The target is monooxygenase YcnE from Burkholderiales.

Target sequence: MHYVFARITVKPEVAELAKSLLLDLVAKSRQHPGCMAYELFQQTEAPHVFQTVEHWKDKADAEAHMKTLHVGAALAAASPLLATGPEIVAYGRLA

Starting antibody Fv, with heavy (HC) and light (LC) chains each numbered sequentially: VH: EVQLQESGPSLVKPSQTLSLTCSVTGDSVTNGNWSWIRKFPGNKLEYMGYIILGGITYYHPSLKSRISITRDTSKNQYYLQLNSVTTEDTATYYCASQSNYVWGAGTTVTVSS VL: DIVLTQSPATLSVTPGDSVSLSCRASQSILKFLHWYQQKSHESPRLLIKYASQSMSGIPSRFSGSGSGTDFTLSINSVETEDFGMYFCQQLYSLPFTFGGGTKLEIK

Predicted starting complex, target first:
Amino acid sequence: MHYVFARITVKPEVAELAKSLLLDLVAKSRQHPGCMAYELFQQTEAPHVFQTVEHWKDKADAEAHMKTLHVGAALAAASPLLATGPEIVAYGRLA
Amino acid sequence: EVQLQESGPSLVKPSQTLSLTCSVTGDSVTNGNWSWIRKFPGNKLEYMGYIILGGITYYHPSLKSRISITRDTSKNQYYLQLNSVTTEDTATYYCASQSNYVWGAGTTVTVSS
Amino acid sequence: DIVLTQSPATLSVTPGDSVSLSCRASQSILKFLHWYQQKSHESPRLLIKYASQSMSGIPSRFSGSGSGTDFTLSINSVETEDFGMYFCQQLYSLPFTFGGGTKLEIK
């Protein structure tokens, strides 16, 4: 069991564009081997801030997913939209 | 202000390896989208590939067997290597930041005997 | 690969004319479309990002519109400094691709 949380902060003026790109990413990511859940959230008071909550069978599956072409495209397309670098952190489940 | 500058040979013989350097000032090559793009005679542009966050690379499928993009964070540079060149690789080569919307001045490379 | 088709290939005008340049994508790219200007012996300059967002310092006579598959760059009252090549680029799907360009030239 391997959990990954990614915080994605974009420039406010491109929030709707980023949302569309990230929803496309979610749909494709849910189809990957070892993806047990892949959820996307938008901060209600800061709509330019997004959060993924990802649950992977193991670390190797999450790492393989990061190397796919569709994730590469999403990262490259999102790069000019970012206000800051994305924060991608693995977590252990406590409860 | 972000600035990019290409350097390398202007003439390369067929079957050799083309090696170019992009020197970056005003930003770190550790983060962002650091791309190579080339313009053929006749004004056709081709996106060759990138290196981005975490050292993740992408290469155009037509080049994937011959291309390598790497970086050196201590020198704040990133590099293009294109193996086994032919005359069809004759082009003006640009390094570009897709995150800062800045292109280098470009360097013309001729592949000829 | 997503093909971007620019038309016309060449556009001959006199200063003061207003013009529209077309870029059509072979499939939807949302608004992930950039417009560049490139003059002889210069690197490309980004004019319009994300279909309609003008870059800082770009004259207000340049504007972009469209989404999905059909995109337009408009130049209201062309000036002599505007002559050169114009390219569109999509950044939606890898490989990222460019249009073939439109040459804007003096009549």
């Amino acid at each position: 069991m391997h959990y990954v949380f990614a915080r994605i902060t974009v420039k406010p003026e491109v929030a709707e564009l980023a949302k569309s790109l990230l929803l496309d990413l979610v749909a494709k990511s849910r189809q990957h081997p070892g993806c047990m859940a892949y959820e996307l959230f938008q901060q209600t008071e800061a709509p330019h801030v997004f959060q993924t909550v990802e649950h992977w069978k193991d670390k190797a599956d999450a790492e393989a997913h990061m190397k796919t072409l569709h994730v590469g495209a999403a990262l490259a397309a999102a790069s000019p939209l970012l206000a800051t670098g994305p924060e991608i952190v693995a977590y252990g489940r406590l409860a | 202000e972000v600035q990019l500058q290409e350097s390398g040979p202007s003439l390369v013989k067929p079957s050799q390896t083309l090696s170019l350097t992009c020197s970056v000032t005003g930003d770190s090559v550790t983060n962002g989208n650091w791309s190579w793009i080339r313009k053929f005679p006749g004004n056709k542009l081709e996106y060759m590939g990138y290196i981005i966050l975490g050292g993740i690379t992408y290469y155009h499928p037509s080049l994937k067997s011959r291309i390598s993009i790497t970086r050196d964070t201590s020198k704040n540079q990133y590099y293009l290597q294109l193996n086994s060149v032919t005359t069809e690789d004759t082009a003006t080569y640009y390094c570009a930041s897709q995150s800062n919307y800045v292109w280098g001045a470009g360097t013309t490379v001729t592949v000829s005997s | 690969d997503i093909v971007l088709t620019q038309s016309p290939a060449t556009l001959s005008v006199t200063p003061g004319d207003s013009v529209s340049l077309s870029c059509r994508a072979s499939q939807s790219i949302l608004k992930f479309l950039h417009w560049y200007q490139q003059k002889s012996h210069e690197s490309p300059r980004l004019l319009i990002k994300y279909a309609s967002q003008s870059m800082s310092g770009i004259p207000s006579r340049f504007s972009g519109s469209g989404s999905g598959t059909d995109f337009t760059l408009s130049i209201n009252s062309v000036e002599t400094e505007d002559f050169g090549m114009y390219f569109c680029q999509q950044l939606y799907s890898l490989p990222f691709t460019f249009g073939g360009g439109t040459k804007l030239e003096i009549k």

Nothing here comes from experiment: structures and binding effects alike are computed predictions.

Put simply, LC Y50D is predicted to make the antibody stick to the target far less tightly. In the parent, the best design so far, this CDR-L2 tyrosine lies against target L17 and L81. The variant has no reliable docked structure, but a short, charged aspartate is probably a poor replacement for a ring that covers leucines.

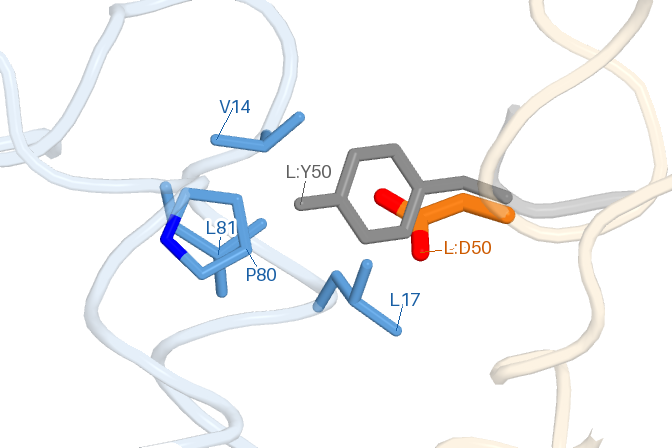
LC Y50D overlaid on the parent's pose near target L17 and L81, with the old side chain gray, the new one orange and target residues blue. The close-ups each come from a single predicted structure, whose polar contacts are dashed; a bond that most other predictions lack is treated as absent in the text.

Assuming the antibody acquires HC I52Y/LC Q53W, the modelled complex is about as stable as before. The tyrosine in CDR-H2 rests on target L75, as the isoleucine does. LC Q53 has no consistent partner, and tryptophan there only grazes target E13, while LC F32 loses contact with target L17. The added bulk seems to buy little, and the parent stays.

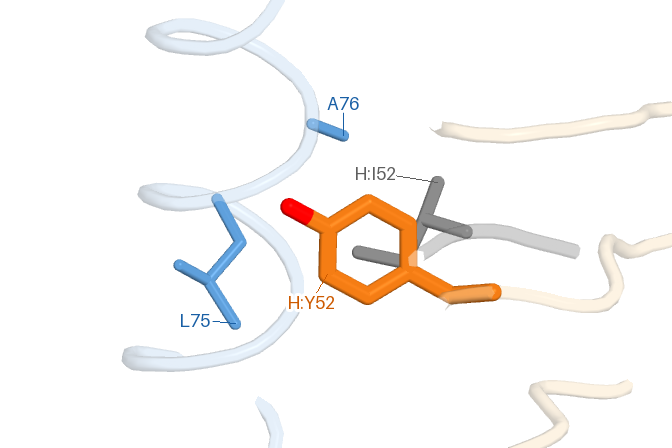
HC I52Y beside target L75 and A76.

Next to the parent, the LC L94E/F96Y variant is predicted to bind much worse. Both positions are in CDR-L3, where L94 sits against target G72 and A73, and F96 against target A76. The substitutions add polarity opposite a helix face of small nonpolar residues, but with no dependable model of the complex, the cause is unresolved. The pair is dropped.

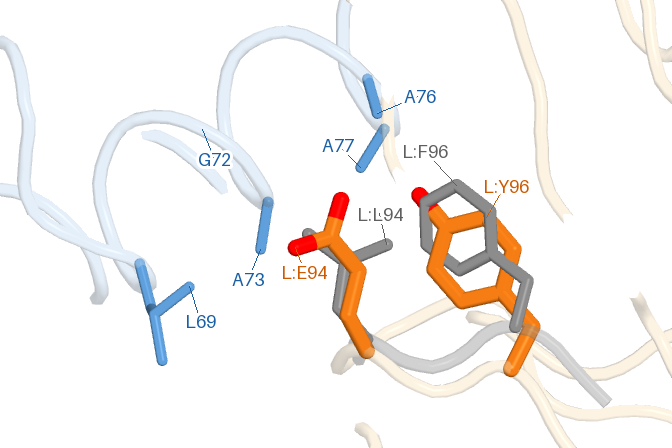
LC L94E/F96Y with target G72, A73 and A76.

The HC L53F/LC F96Y variant is expected to leave the antibody better able to bind. In CDR-H2, HC L53 reaches only target P86, whereas phenylalanine spreads over target L75, L82 and P86, a hydrophobic patch suited to a broad ring. LC Y96 stays against target A76 and adds a hydrogen bond to its backbone.

Nearby, HC N33 now hydrogen-bonds to target S79 in place of HC S99 and touches target P80, and HC I52 also meets S79. HC Y50 loses its bond to the target G72 backbone, and HC Y58 leaves target L69. Either substitution could drive the gain, and both enter the new parent.

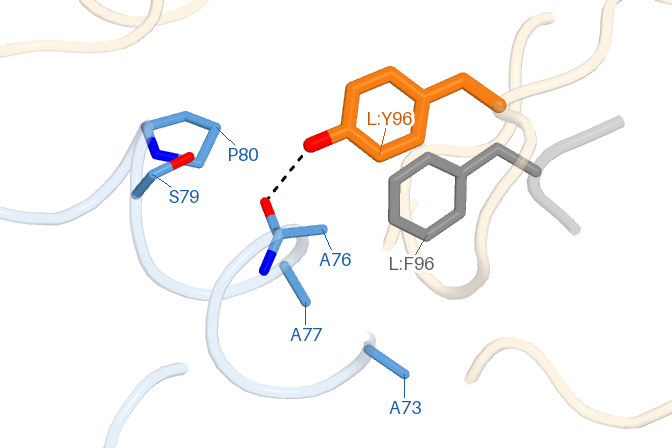
LC F96Y among target A76, A77, S79 and P80.

In short, LC K31M/F32N is predicted to loosen the antibody's hold sharply. In CDR-L1, K31 only brushes target L17, but F32 nestles among target L17, L21, A77 and L81. No convincing complex emerges for the variant. Trading that ring for a small polar amide is the likelier cause, though the substitutions are not tested apart. The parent is unchanged.

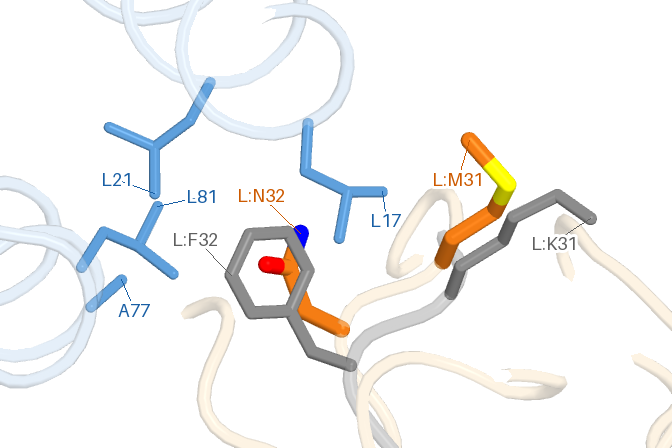
LC K31M/F32N facing target L17, L21, A77 and L81.

If the antibody takes on LC L94E alone, the computed complex is more stable. Glutamate lies against target A76, as leucine does in this parent, so its own contacts do not explain the gain. The new interactions are next door: LC Y92 hydrogen-bonds to target D24, and LC S93 meets target A73, suggesting that the loop settles differently. This variant becomes the parent.

It contains the same LC L94E/F96Y pair that fared badly earlier, now accompanied by HC F53. The effect of that pair evidently depends on the rest of the interface.

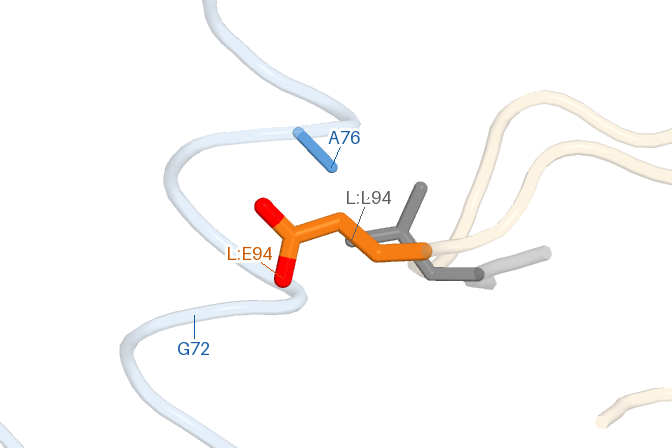
LC L94E near target G72 and A76.

Compared with the parent, HC N31Y/F53R is predicted to bind far more weakly. HC N31, in CDR-H1, skims target A83, T84 and G85, while HC F53 covers target L75, L82, G85 and P86. The variant cannot be placed with confidence. A charged arginine plausibly suits this nonpolar patch poorly, although the larger residue at HC 31 may contribute. Neither is kept.

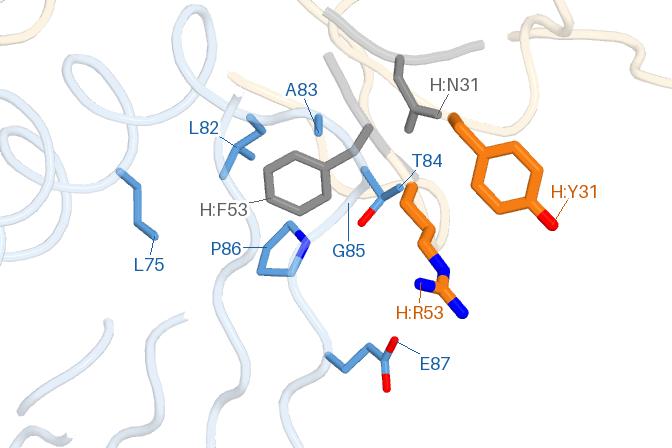
HC N31Y/F53R by target L75, L82, G85 and P86.

The HC Y50N/F53A variant is expected to be much less able to bind. It removes the CDR-H2 rings that touch target A76 (HC Y50) and the patch around target L75 and P86 (HC F53), and it yields no trustworthy docking. Alanine is probably too small to cover that patch, but the share due to asparagine is unknown. The parent stands.

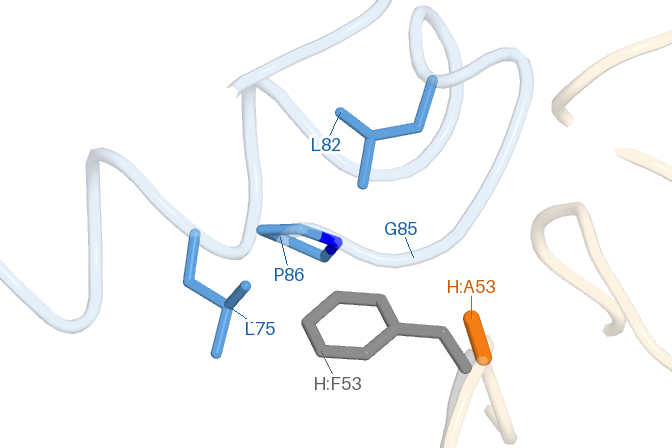
HC F53A overlaid on the parent's pose, with target L75, L82, G85 and P86.

Simply put, HC Y50I/I52Y/Q98L makes the predicted grip far weaker. In the parent, HC Y50 touches target A76, HC I52 touches target L75 and S79, and HC Q98 in CDR-H3 touches target P80. The variant has no well-defined binding mode. HC I52Y was tolerated in an earlier setting, but the loss cannot be assigned to any one substitution, and all are discarded.

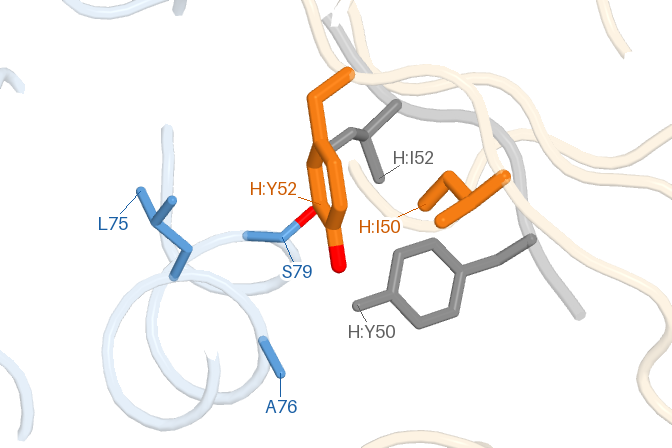
HC Y50I and I52Y near target L75, A76 and S79.

Should the antibody acquire HC Q98Y, the modelled complex is much less stable. Tyrosine contacts target P80 just as glutamine does, so the contacts leave the drop unexplained. One possibility is that a rigid ring fits this spot less well than a slender, flexible chain. The parent keeps its glutamine.

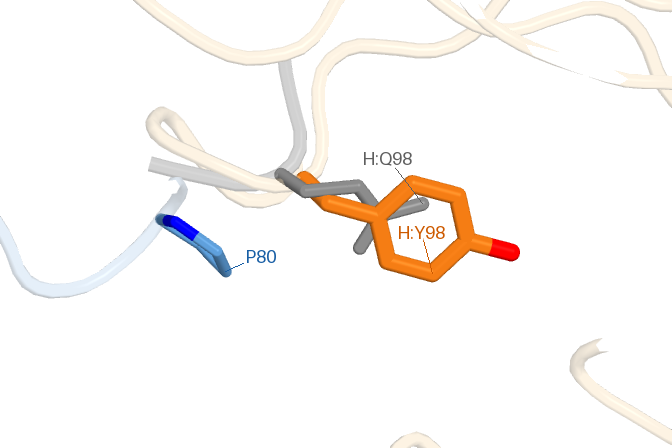
HC Q98Y against target P80.

Set beside the parent, the LC L30R/S93G variant is predicted to bind better. LC L30, in CDR-L1, hardly reaches target L21. Arginine instead hydrogen-bonds to the side chain and backbone of target S20 and forms a salt bridge with target D24, a good match for this polar stretch of helix. Glycine at LC 93 gives up the contact with target A73.

Elsewhere, HC Y58 gains a hydrogen bond to the target G72 backbone and a contact with target A76. HC N31 takes over target G85 from HC F53, and LC Y92 loses its bond to target D24. Arginine is the more obvious contributor but is not tested alone. Both substitutions carry forward.

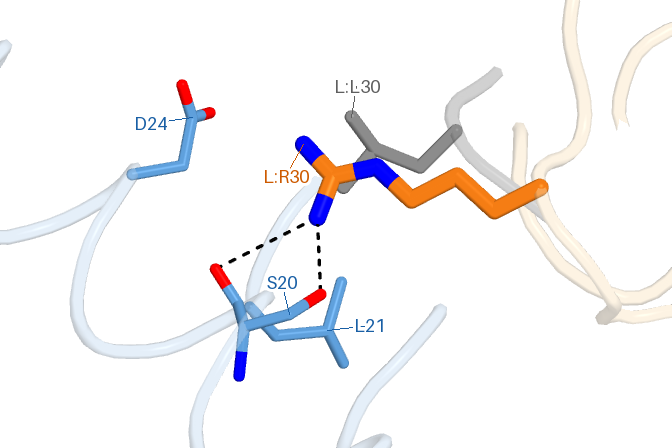
LC L30R with target S20, L21 and D24.

The HC Y101F variant is expected to leave the antibody far less able to bind. In the parent, this CDR-H3 tyrosine hydrogen-bonds to target K11. Phenylalanine lacks the hydroxyl and makes only glancing contact with the lysine, and LC Q53 also loses its bond to the target E13 backbone. The hydroxyl appears to anchor this polar edge of the site, so tyrosine stays.

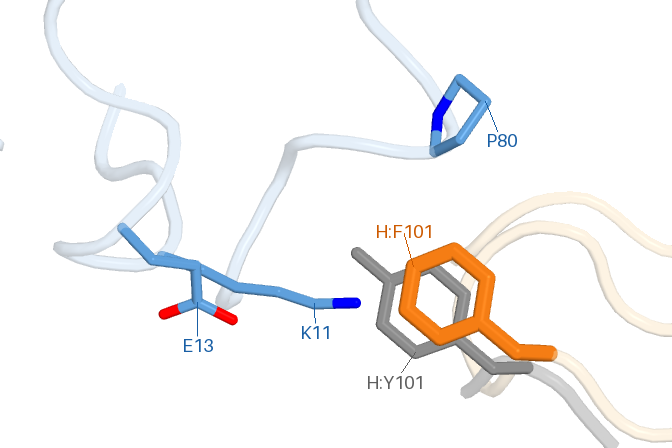
HC Y101F near target K11, E13 and P80.

In plain terms, HC Y50S/G54F/Q98M is predicted to make the antibody stick more tightly. HC G54 has no lasting contact, whereas phenylalanine reaches target P86 and I88, extending the hydrophobic coverage of CDR-H2. Methionine at HC 98 stays on target P80, consistent with a preference for a flexible, unbranched chain. Serine at HC 50 lets go of target A76, so the tyrosine is dispensable in this setting.

HC F53 adds target S79, HC Y58 bonds to the target A76 backbone, and LC K49 meets target E13. LC R30 loses its salt bridge, and LC L91 leaves target P80. The gain belongs to the combination, which becomes the parent.

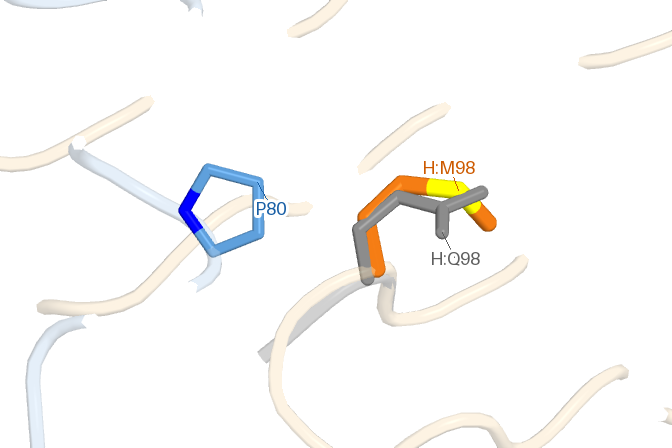
HC Q98M beside target P80.

With HC F53R/I56Y in place, the computed complex is far less stable. Arginine retains target P86 but loses the phenylalanine's contacts with target L75, S79 and L82. At HC 56, a faint contact with target L75 gives way to tyrosine resting on target M66. The antibody shifts, pulling HC N31 off target G85 and HC N33 off target S79. Both variants carrying HC F53R fare badly, which suggests a need for a large nonpolar residue, though neither isolates it. The parent is retained.

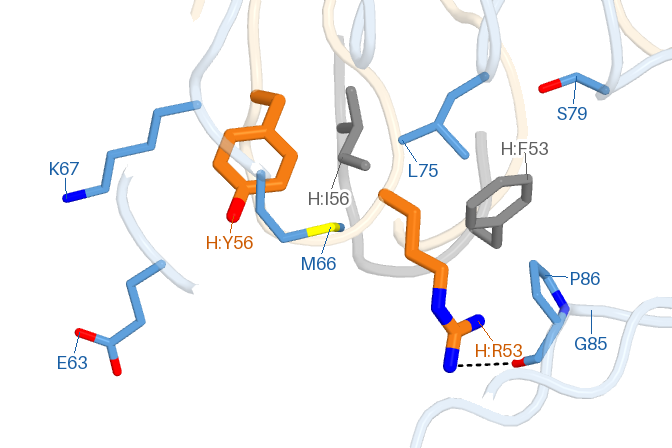
HC F53R/I56Y with target M66, L75, S79 and P86.

Against the parent, HC S99D/LC Y50R is predicted to bind much worse. HC S99 bonds through its backbone to target K11, and LC Y50 covers target V14, L17 and L81. The variant gives no credible complex. Aspartate may disturb CDR-H3, but as with LC Y50D, placing a charge against this hydrophobic surface is a likely cause. Both substitutions are set aside.

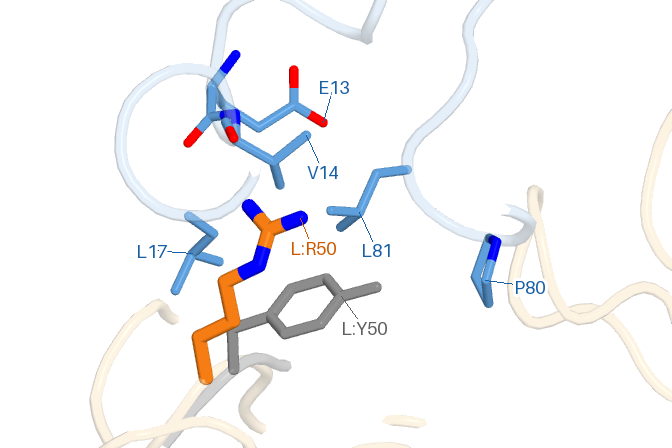
LC Y50R overlaid on the parent's pose near target V14, L17 and L81.

The best design overall carries HC Y50S/L53F/G54F/Q98M and LC L30R/S93G/L94E/F96Y. Its interface is modelled with confidence, and it is predicted to bind far better than the starting antibody.

Final sequence: VH: EVQLQESGPSLVKPSQTLSLTCSVTGDSVTNGNWSWIRKFPGNKLEYMGSIIFFGITYYHPSLKSRISITRDTSKNQYYLQLNSVTTEDTATYYCASMSNYVWGAGTTVTVSS VL: DIVLTQSPATLSVTPGDSVSLSCRASQSIRKFLHWYQQKSHESPRLLIKYASQSMSGIPSRFSGSGSGTDFTLSINSVETEDFGMYFCQQLYGEPYTFGGGTKLEIK

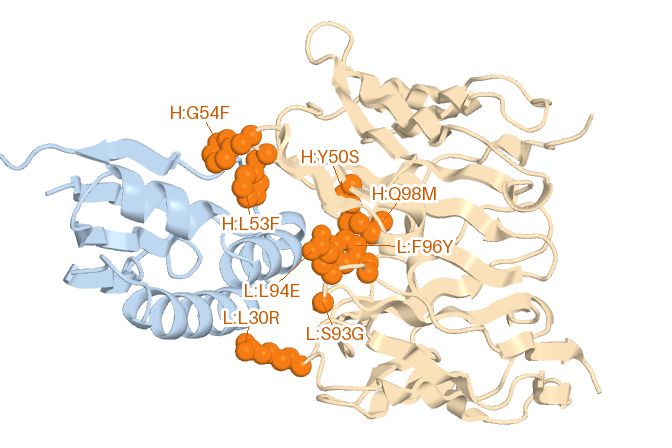
The final complex, with the target pale blue, the antibody pale orange and side chains that differ from the start as orange spheres.

For this target, the predictions favor aromatic rings over its hydrophobic patches: LC F32 and Y50 on the surface formed by target V14, L17, L21, A77 and L81, and HC F53 and F54 on target L75, L82, P86 and I88. Between them, HC Y58 and LC Y96 pair ring contacts with hydrogen bonds to the target backbone around G72 and A76. HC N33 bonds to target S79, and a flexible chain such as HC M98 seems to suit target P80.

At the polar margins, the predictions favor the hydroxyl of HC Y101 for target K11 and a long hydrogen-bond donor, LC R30, for target S20. They disfavor charge at LC 50, tyrosine at HC 98 and phenylalanine at HC 101. Small or charged replacements for HC F53 and a small polar one for LC F32 also look best avoided, though that evidence comes only from combined substitutions.